Researcher: The target is the CxxH/CxxC protein from Legionella, or possibly one domain of it: MGLYDSLLVHCKCGNEIELQSEAGNCAMYLYNIEECPLEILIDLEKEEHYCDRCNKGFFIKVQHSAHLLWN

The starting antibody Fv, numbered sequentially along each chain, is: VH: QVQLVESGGGVVQPGRSLRLSCAASGFTFSDYGMHWVRQAPGKGLEWVAIIFSDGSKKYYADSVKGRFTISRDNSKNTLHLQMNSLRAEDTAIYYCAREVPDSRRGYVSFAMGVWGQGTTVTVSS VL: QSVLTQPPSVSEAPRQRVTISCSGSSSKLRYMRINWYQQFPGKAPKLLIYYNKKRPSGVSDRFSGSKSGTSASLAISGLQSEDEAYYYCAAADGIEGFVVFGGGTKLTVL

Here is the predicted structure of the unmutated complex.
């Protein structure tokens, strides 16, 4: 409690949106989406977010892939 | 209307103690993290300590850790700095400062949006 | 652990634009939030910019902040004589060090 990290994203309306998470190191760091630690992105993926200027809703989607390797 | 007023500065000998106070008015004191920052004569700013809004966490600069204690009394709207084992290098103007608001209650910003006028501490023999 | 370097002084003519830099060698600075403070002689500091580029209520839009990699800048446009002051950057790290100020830059308006 009391410390977090943030993901900064940009709404199409031009607003900057700060999303806060305690899933990372909690260093008060501010990341862009390309450099944001995965544990923060997965935490933020759990819910819908809203732009506080235009009220448009959005989600963060973390994409994964996996393959079976047969002998 | 938002105001911070420091007091308790003075001249003391090395090895002695001093207690600084900061009186807050014009805002809900218990909603904000608070800092002490000092400035030696002719020098830049040096961060000293932070206390969280409910007093649950305190952090100190390495230069004062173990000698200084930050505290607050939210019922009296006061912030304190207990300074023990004072040294000549602790000579400075000491400011109290209030954080900018954060979107989550109980969290800190490390940005100091309101400052007092400072109180002077001189440590000399 | 970060050390913040600012030029000791900068100067520029009235009505022009000046930029004050704040940089460090630590890679952590890419993610650290940078705040900027103005201080007139004999006065308390005043927050100008926080979280790299946000302006508090009451701060003129002549002041702007930016950050790229491990370097941050404060820009002041439309310089006025009353902008003569010391300017400090500060970086935040919730793990260690917590708040570190740069050495300060004296701005002179010619």
């Amino acid at each position: 409690m009391g410390l977090y990290d943030s993901l900064l994203v940009h709404c199409k309306c031009g607003n900057e949106i700060e999303l806060q998470s305690e899933a990372g190191n909690c260093a008060m760091y501010l990341y862009n989406i390309e450099e944001c630690p995965l544990e923060i992105l997965i935490d933020l993926e759990k819910e819908e977010h809203y732009c506080d200027r235009c009220n448009k809703g959005f989600f963060i989607k973390v994409q994964h892939s996996a393959h079976l390797l047969w002998n | 209307q938002v105001q911070l007023v420091e007091s308790g500065g003075g001249v003391v000998q090395p090895g002695r103690s001093l207690r600084l106070s900061c009186a807050a008015s014009g805002f809900t004191f218990s909603d904000y993290g608070m800092h002490w920052v000092r400035q030696a004569p002719g020098k830049g700013l040096e961060w000293v300590a932070i206390i969280f809004s409910d007093g649950s966490k305190k952090y100190y600069a390495d230069s004062v850790k173990g000698r200084f204690t930050i505290s607050r009394d939210n019922s009296k709207n006061t912030l304190h700095l207990q300074m023990n084992s004072l040294r000549a290098e602790d000579t400075a103007i000491y400011y109290c400062a209030r954080e900018v608001p954060d979107s989550r209650r109980g969290y800190v910003s490390f940005a100091m949006g309101v400052w007092g006028q400072g109180t002077t501490v001189t440590v000399s023999s | 652990q970060s050390v913040l370097t600012q030029p000791p002084s900068v100067s520029e003519a009235p009505r022009q634009r000046v930029t004050i830099s704040c940089s460090g060698s630590s890679s952590k600075l890419r993610y650290m939030r940078i705040n900027w403070y103005q201080q007139f002689p004999g006065k308390a500091p005043k927050l100008l910019i926080y979280y790299n580029k946000k302006r508090p209520s009451g701060v003129s839009d002549r002041f702007s902040g930016s950050k790229s990699g491990t370097s941050a800048s404060l820009a002041i446009s439309g310089l006025q004589s009353e902008d003569e002051a010391y300017y400090y950057c500060a970086a935040a790290d919730g793990i260690e060090g917590f708040v570190v100020f740069g050495g300060g830059t004296k701005l002179t308006v010619l």

Modeller: All structures and rankings here are computed, and none has been checked by experiment.

Researcher: What happens with light Tyr31Arg and Gly94Ala? Light Tyr31 in CDR-L1 rests against target Tyr29, Tyr31 and Glu35, with a backbone hydrogen bond to Leu30. Light Gly94 in CDR-L3 bonds backbone to backbone with target Ala27.

Modeller: The variant ranks worse, so the starting design remains the reference. No reliable pose emerges. Losing the aromatic ring or restricting the glycine's backbone could each be responsible.

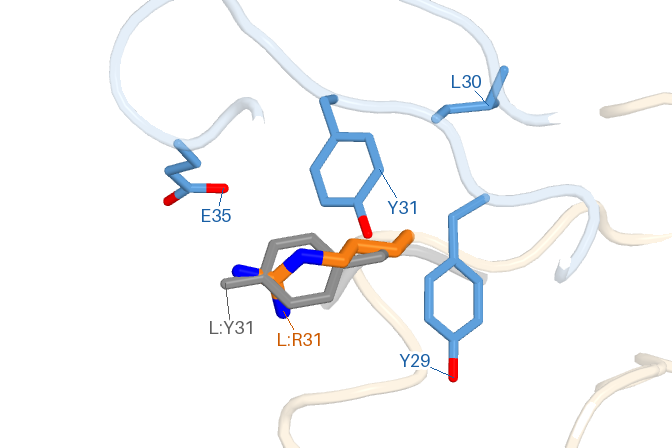
Light Tyr31Arg beside target Tyr29, Leu30, Tyr31 and Glu35, with the old side chain gray, the new one orange and the target blue. In every panel, a dashed line is a polar contact in that particular model; a bond that most other predictions lack is treated as absent in the text.

Researcher: How about heavy Gly33Ser and Ser109Pro with light Ile95Arg? Heavy Gly33 in CDR-H1 has no stable contact, heavy Ser109 in CDR-H3 grazes target Met28, and light Ile95 in CDR-L3 lies against target Asn25 and Ala27.

Modeller: This ranks better and becomes the reference. Heavy Pro109 packs against target Leu3 and Met28, heavy Ser33 brushes Met1, and light Arg95 keeps the isoleucine's partners. Heavy Arg105 now reaches target Tyr4, Gln20 and Glu22, while heavy Asp102 loses Tyr4 and heavy Phe52 loses Gly2. Proline may stiffen the loop while covering a hydrophobic patch, but no edit can be credited separately.

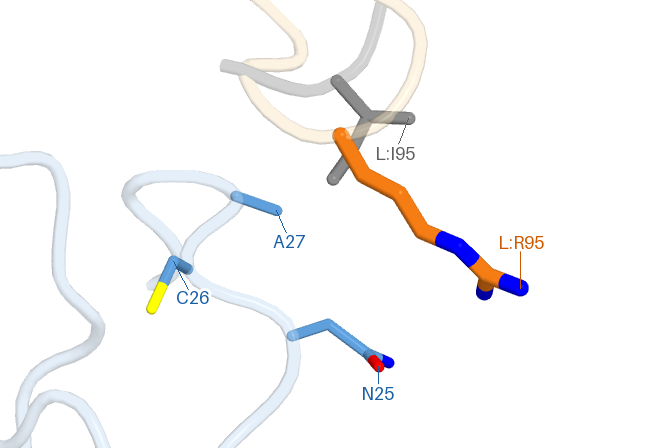
Light Ile95Arg with target Asn25, Cys26 and Ala27.

Researcher: And heavy Lys57Asn in CDR-H2? The lysine initially bonds to the backbone of target Met1, but has no lasting contact in this reference.

Modeller: It ranks worse, and the pose becomes uncertain. The contacts don't explain why.

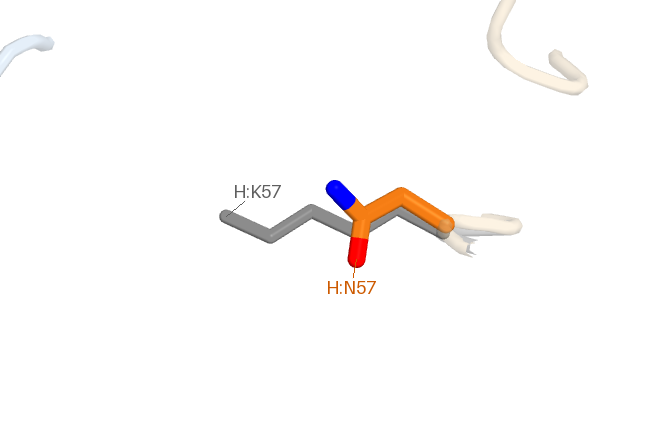
Heavy Lys57Asn laid onto the earlier design's pose, with no target residue close enough to draw.

Researcher: What about heavy Arg105Ala with light Arg30Lys and Gly94Met? Heavy Arg105 in CDR-H3 touches target Tyr4, hydrogen-bonds to Gln20 and forms a salt bridge with Glu22. Light Arg30 in CDR-L1 pairs with target Glu35, and light Gly94 holds Ala27's backbone.

Modeller: That ranks far worse, with no dependable pose. Alanine cannot replace arginine's charge or reach, and methionine may crowd the glycine's site, though the effects can't be separated.

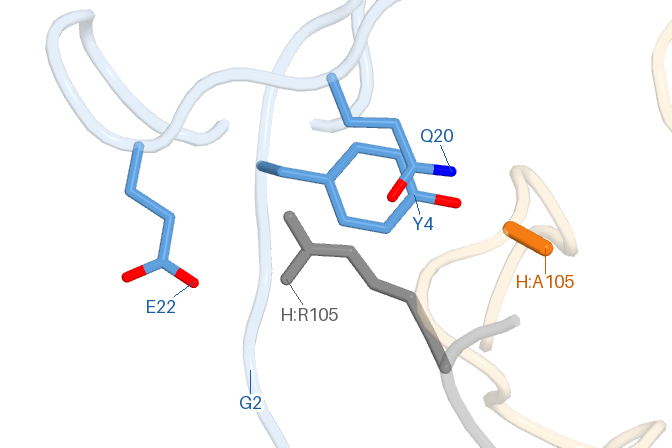
Heavy Arg105Ala laid onto the earlier design's pose, with target Gly2, Tyr4, Gln20 and Glu22.

Researcher: Take light Tyr51Arg, Lys54Gly and Asp93Leu. In CDR-L2, Tyr51 leans on target Met28 and Lys54 forms a salt bridge with target Glu18. In CDR-L3, Asp93 packs against and hydrogen-bonds to target Tyr29.

Modeller: The variant ranks far worse and can't be placed with confidence. It puts a charge by a hydrophobic residue, removes one by an acid and gives up a hydrogen-bonding group. Any of these might hurt.

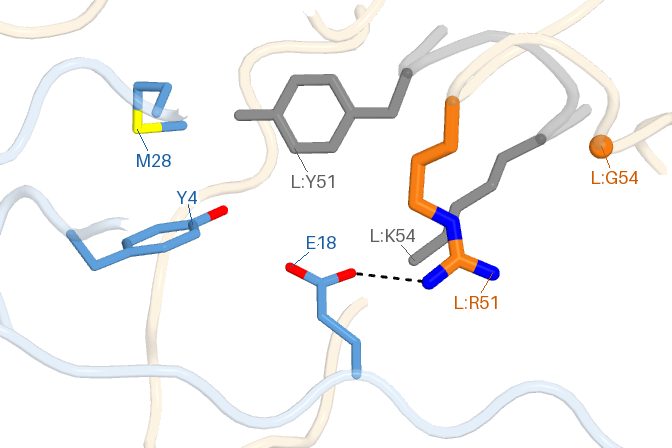
Light Tyr51Arg and Lys54Gly with target Tyr4, Glu18 and Met28.

Researcher: What does light Arg95Ser do alone? The arginine lies along target Asn25 and Ala27.

Modeller: This single edit ranks far worse, leaving no trustworthy pose. Isoleucine and arginine both cover this target loop, so serine is probably too short.

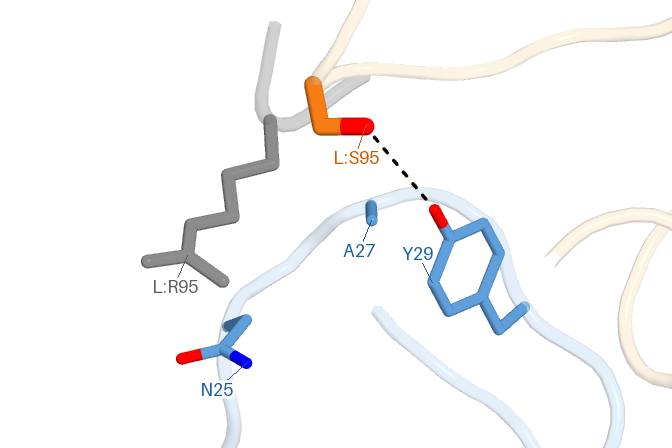
Light Arg95Ser with target Asn25, Ala27 and Tyr29.

Researcher: How do heavy Val100Gly and Pro101His fare? Both sit in CDR-H3 without consistent target contact.

Modeller: Together they rank better, giving a new reference. Neither new residue engages the target, but heavy Arg105 trades its contacts for a hydrogen bond to target Tyr4 and a salt bridge with Glu18. A more flexible loop base may let the arginine settle differently.

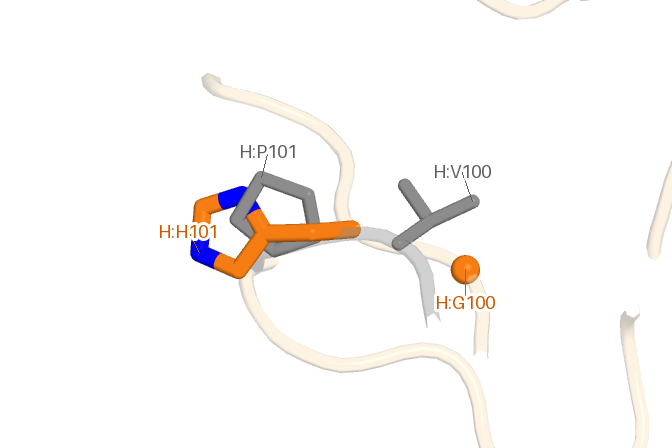
Heavy Val100Gly and Pro101His, with no target residue close enough to draw.

Researcher: And heavy Pro109Leu with light Arg30Asn? The proline now nestles against target Met1, Leu3 and Met28, and the arginine pairs with target Glu35.

Modeller: The pair ranks far worse and yields no convincing pose. Leucine is hydrophobic but lacks proline's backbone constraint, and neutral asparagine cannot form the salt bridge. Either loss could matter.

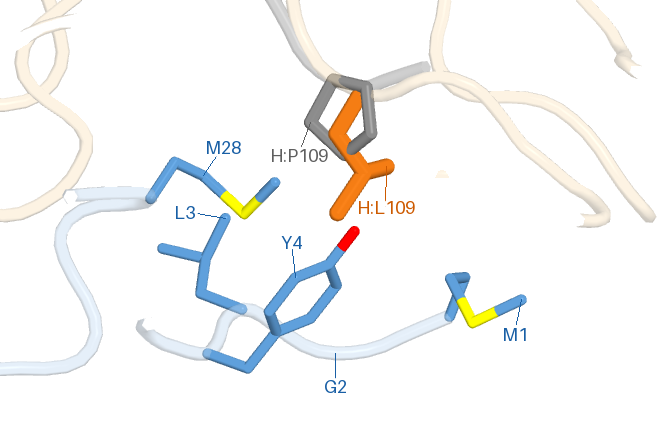
Heavy Pro109Leu with target Met1, Gly2, Leu3, Tyr4 and Met28.

Researcher: Suppose light Arg30Lys comes with light Tyr31Arg. Arg30 pairs with target Glu35, while the tyrosine packs against target Tyr29 and Tyr31 and bonds to Leu30's backbone.

Modeller: It ranks worse. Light Arg31 keeps the tyrosine's contacts, but light Lys30 only brushes target Leu30, and light Met32 comes off target Tyr29. Positive charge alone apparently doesn't secure the Glu35 salt bridge here.

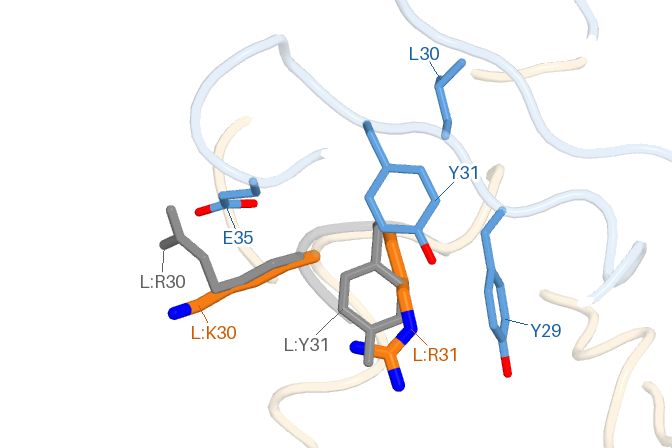
Light Tyr31Arg and Arg30Lys with target Tyr29, Leu30, Tyr31 and Glu35.

Researcher: What does heavy Lys57Asn do on the current reference? The lysine still has no regular target partner.

Modeller: Here it ranks better and is carried forward. The asparagine has no regular partner either, so contacts offer no explanation. The edit's effect may depend on heavy positions 100 and 101, the only differences from its earlier background.

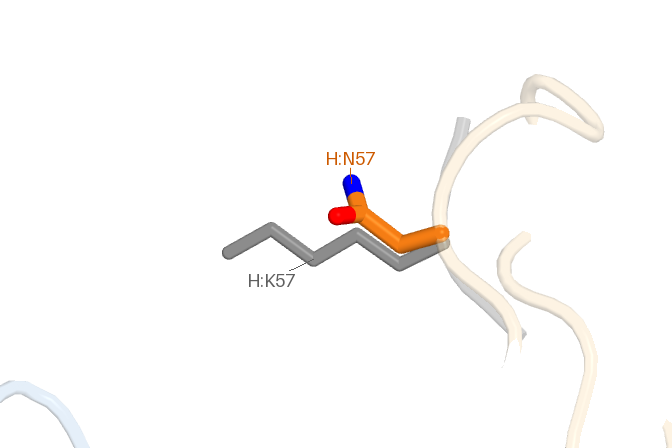
Heavy Lys57Asn, with no target residue close enough to draw.

Researcher: Consider heavy Arg105Ile with light Tyr31Leu. The arginine holds target Tyr4 and Glu18, and the tyrosine meets target Tyr29, Leu30 and Tyr31.

Modeller: This variant ranks far worse. Heavy Ile105 makes no lasting contact. Light Leu31 retains the packing and backbone bond, though light Met32 again loses target Tyr29. The missing polar interactions of heavy Arg105 are a plausible cause, but the leucine may contribute.

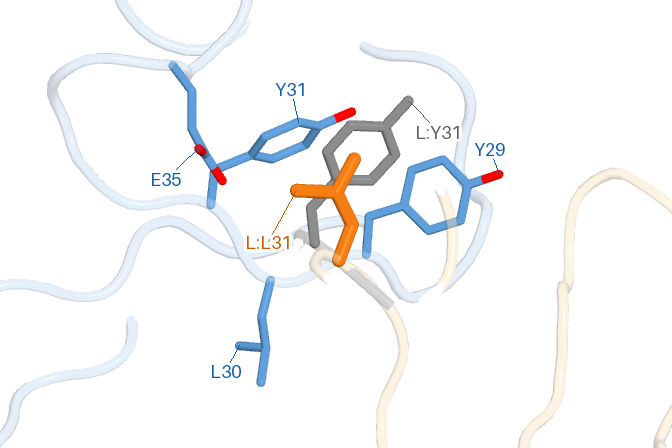
Light Tyr31Leu with target Tyr29, Leu30, Tyr31 and Glu35.

Researcher: What about light Arg30Gly by itself, at the salt bridge with target Glu35?

Modeller: It ranks worse. Glycine only skims target Leu30 and Glu35. The salt bridge seems useful, although the complex is still predicted to form without it.

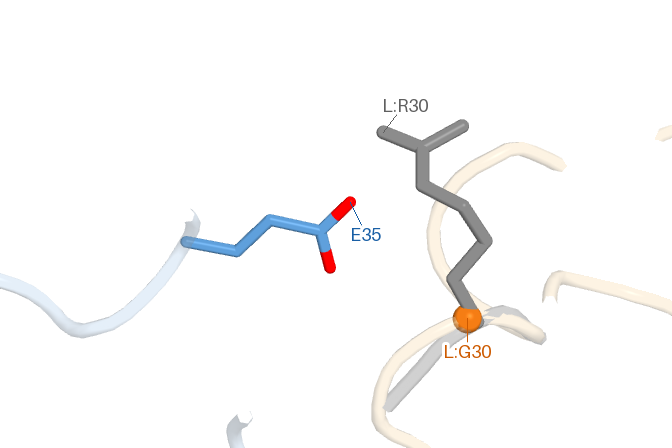
Light Arg30Gly with target Glu35.

Researcher: And light Tyr31Arg by itself? The ring sits against target Tyr29 and Tyr31, with the backbone bonded to Leu30.

Modeller: Alone, it ranks far worse, with no reliable pose. The target's tyrosines likely prefer an aromatic partner. Arginine does keep these contacts alongside light Lys30 on an earlier reference, so the size of the penalty seems to depend on context.

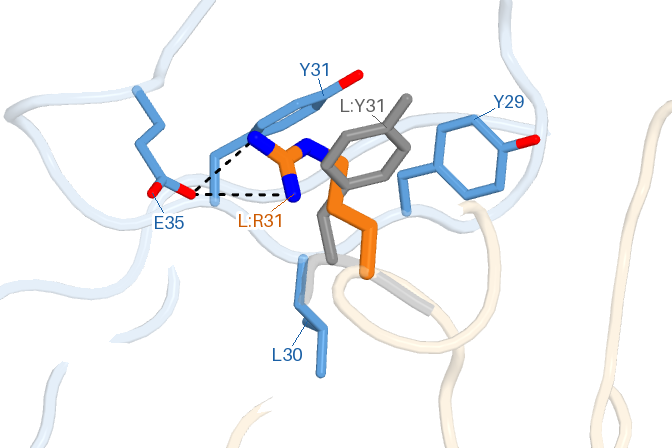
Light Tyr31Arg with target Tyr29, Leu30, Tyr31 and Glu35.

Researcher: How about heavy Pro109Ile with light Arg30Thr and Arg95Ser? Heavy Pro109 covers target Leu3 and Met28, light Arg30 pairs with Glu35, and light Arg95 rests on Asn25.

Modeller: The combination ranks far worse, and its placement is uncertain. Light Arg95Ser is damaging alone on an earlier reference and could suffice, so this says little about the other edits.

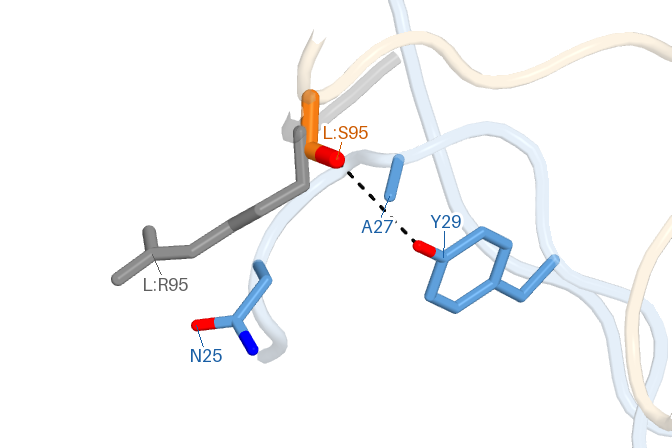
Light Arg95Ser with target Asn25, Ala27 and Tyr29.

Researcher: What of heavy Phe110Leu with light Ala92Ile? The phenylalanine in CDR-H3 packs against target Leu3 and Met28, while the alanine in CDR-L3 has no stable contact.

Modeller: They rank better, and the variant becomes the reference. Heavy Leu110 and light Ile92 each just graze target Met28, so added contact doesn't account for the gain. Shrinking one side chain while enlarging the other may improve how the two loops fit together.

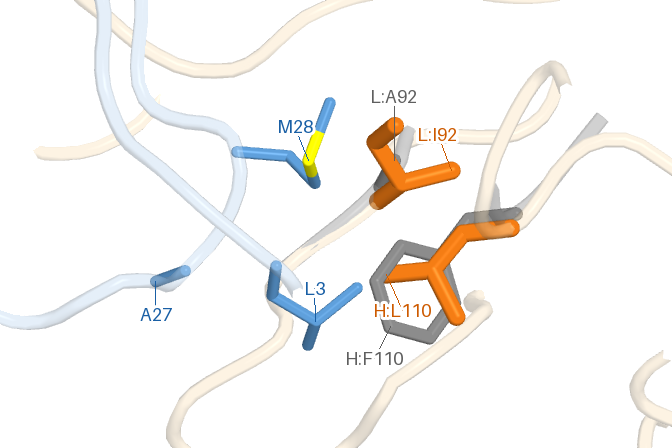
Heavy Phe110Leu and light Ala92Ile with target Leu3, Ala27 and Met28.

Researcher: And light Tyr31Lys, Arg33Ile and Asp93Val? The tyrosine meets target Tyr29, Leu30 and Tyr31. Arg33 in CDR-L1 hydrogen-bonds to target Ser6 and Met28's backbone, pairs with Glu18, and packs against Met28 and Leu30. Asp93 touches and hydrogen-bonds to target Tyr29.

Modeller: That ranks far worse. Light Lys31 keeps the tyrosine's contacts, but light Ile33 retains only the packing, and light Val93 leaves target Tyr29 to graze Ala27. Heavy Pro109 shifts from target Leu3 to Tyr4, and light Arg95 loses Asn25. Heavy Leu110 gains packing on target Leu3 and light Ile92 on Met28, which apparently cannot offset the lost polar network.

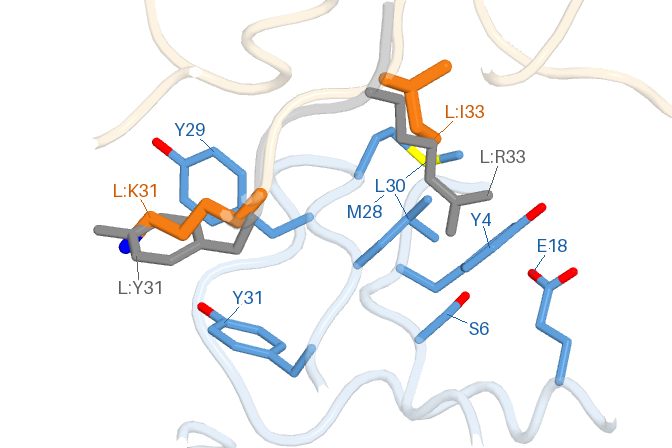
Light Arg33Ile and Tyr31Lys with target Tyr4, Ser6, Glu18, Met28, Tyr29, Leu30 and Tyr31.

Researcher: Which design comes out best overall?

Modeller: The one carrying heavy Gly33Ser, Lys57Asn, Val100Gly, Pro101His, Ser109Pro and Phe110Leu, plus light Ala92Ile and Ile95Arg. It ranks far better than the start, with a confidently predicted interface: VH: QVQLVESGGGVVQPGRSLRLSCAASGFTFSDYSMHWVRQAPGKGLEWVAIIFSDGSNKYYADSVKGRFTISRDNSKNTLHLQMNSLRAEDTAIYYCAREGHDSRRGYVPLAMGVWGQGTTVTVSS VL: QSVLTQPPSVSEAPRQRVTISCSGSSSKLRYMRINWYQQFPGKAPKLLIYYNKKRPSGVSDRFSGSKSGTSASLAISGLQSEDEAYYYCAAIDGREGFVVFGGGTKLTVL

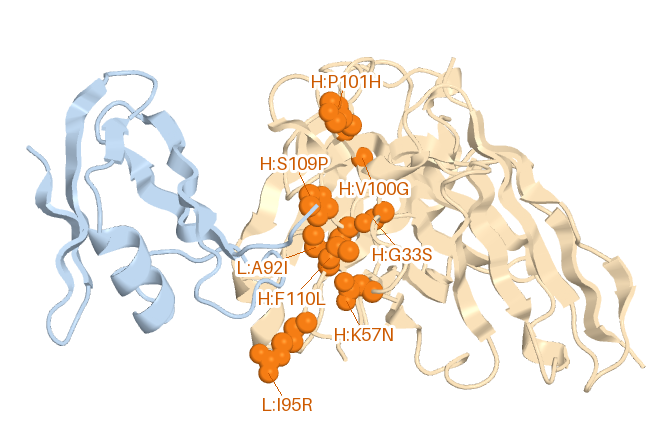
The whole final complex, with the target pale blue, the binder pale orange and side chains that differ from the start as orange spheres.

Researcher: So what does this target want from a binder?

Modeller: The predictions favor close cover of the target loop from Asn25 to Tyr31. Single edits support an aromatic residue at light 31 against the target's tyrosines, and a large side chain at light 95 against Asn25. Light Met32 and Asp93 also meet target Tyr29, and light Gly94 bonds to Ala27's backbone. The hydrophobic patch at target Leu3 and Met28 takes heavy Pro109, flanked by heavy Phe52 and light Tyr51, with heavy Tyr107 on nearby Met1.

The target's acids favor long, positive side chains: light Arg30 for Glu35, light Lys53 for Glu16, and light Arg33 and heavy Arg105 for Glu18. Those last two also hydrogen-bond to target Ser6 and Tyr4, respectively. Residues with little direct contact matter too, with heavy Gly100 and His101 favored as a pair, as are heavy Leu110 and light Ile92.

The predictions argue against serine at light 95, arginine at light 31 and glycine at light 30. Replacing heavy Pro109, light Gly94 or Asp93, or the arginines facing target Glu18 also looks risky, though that evidence comes only from combined edits.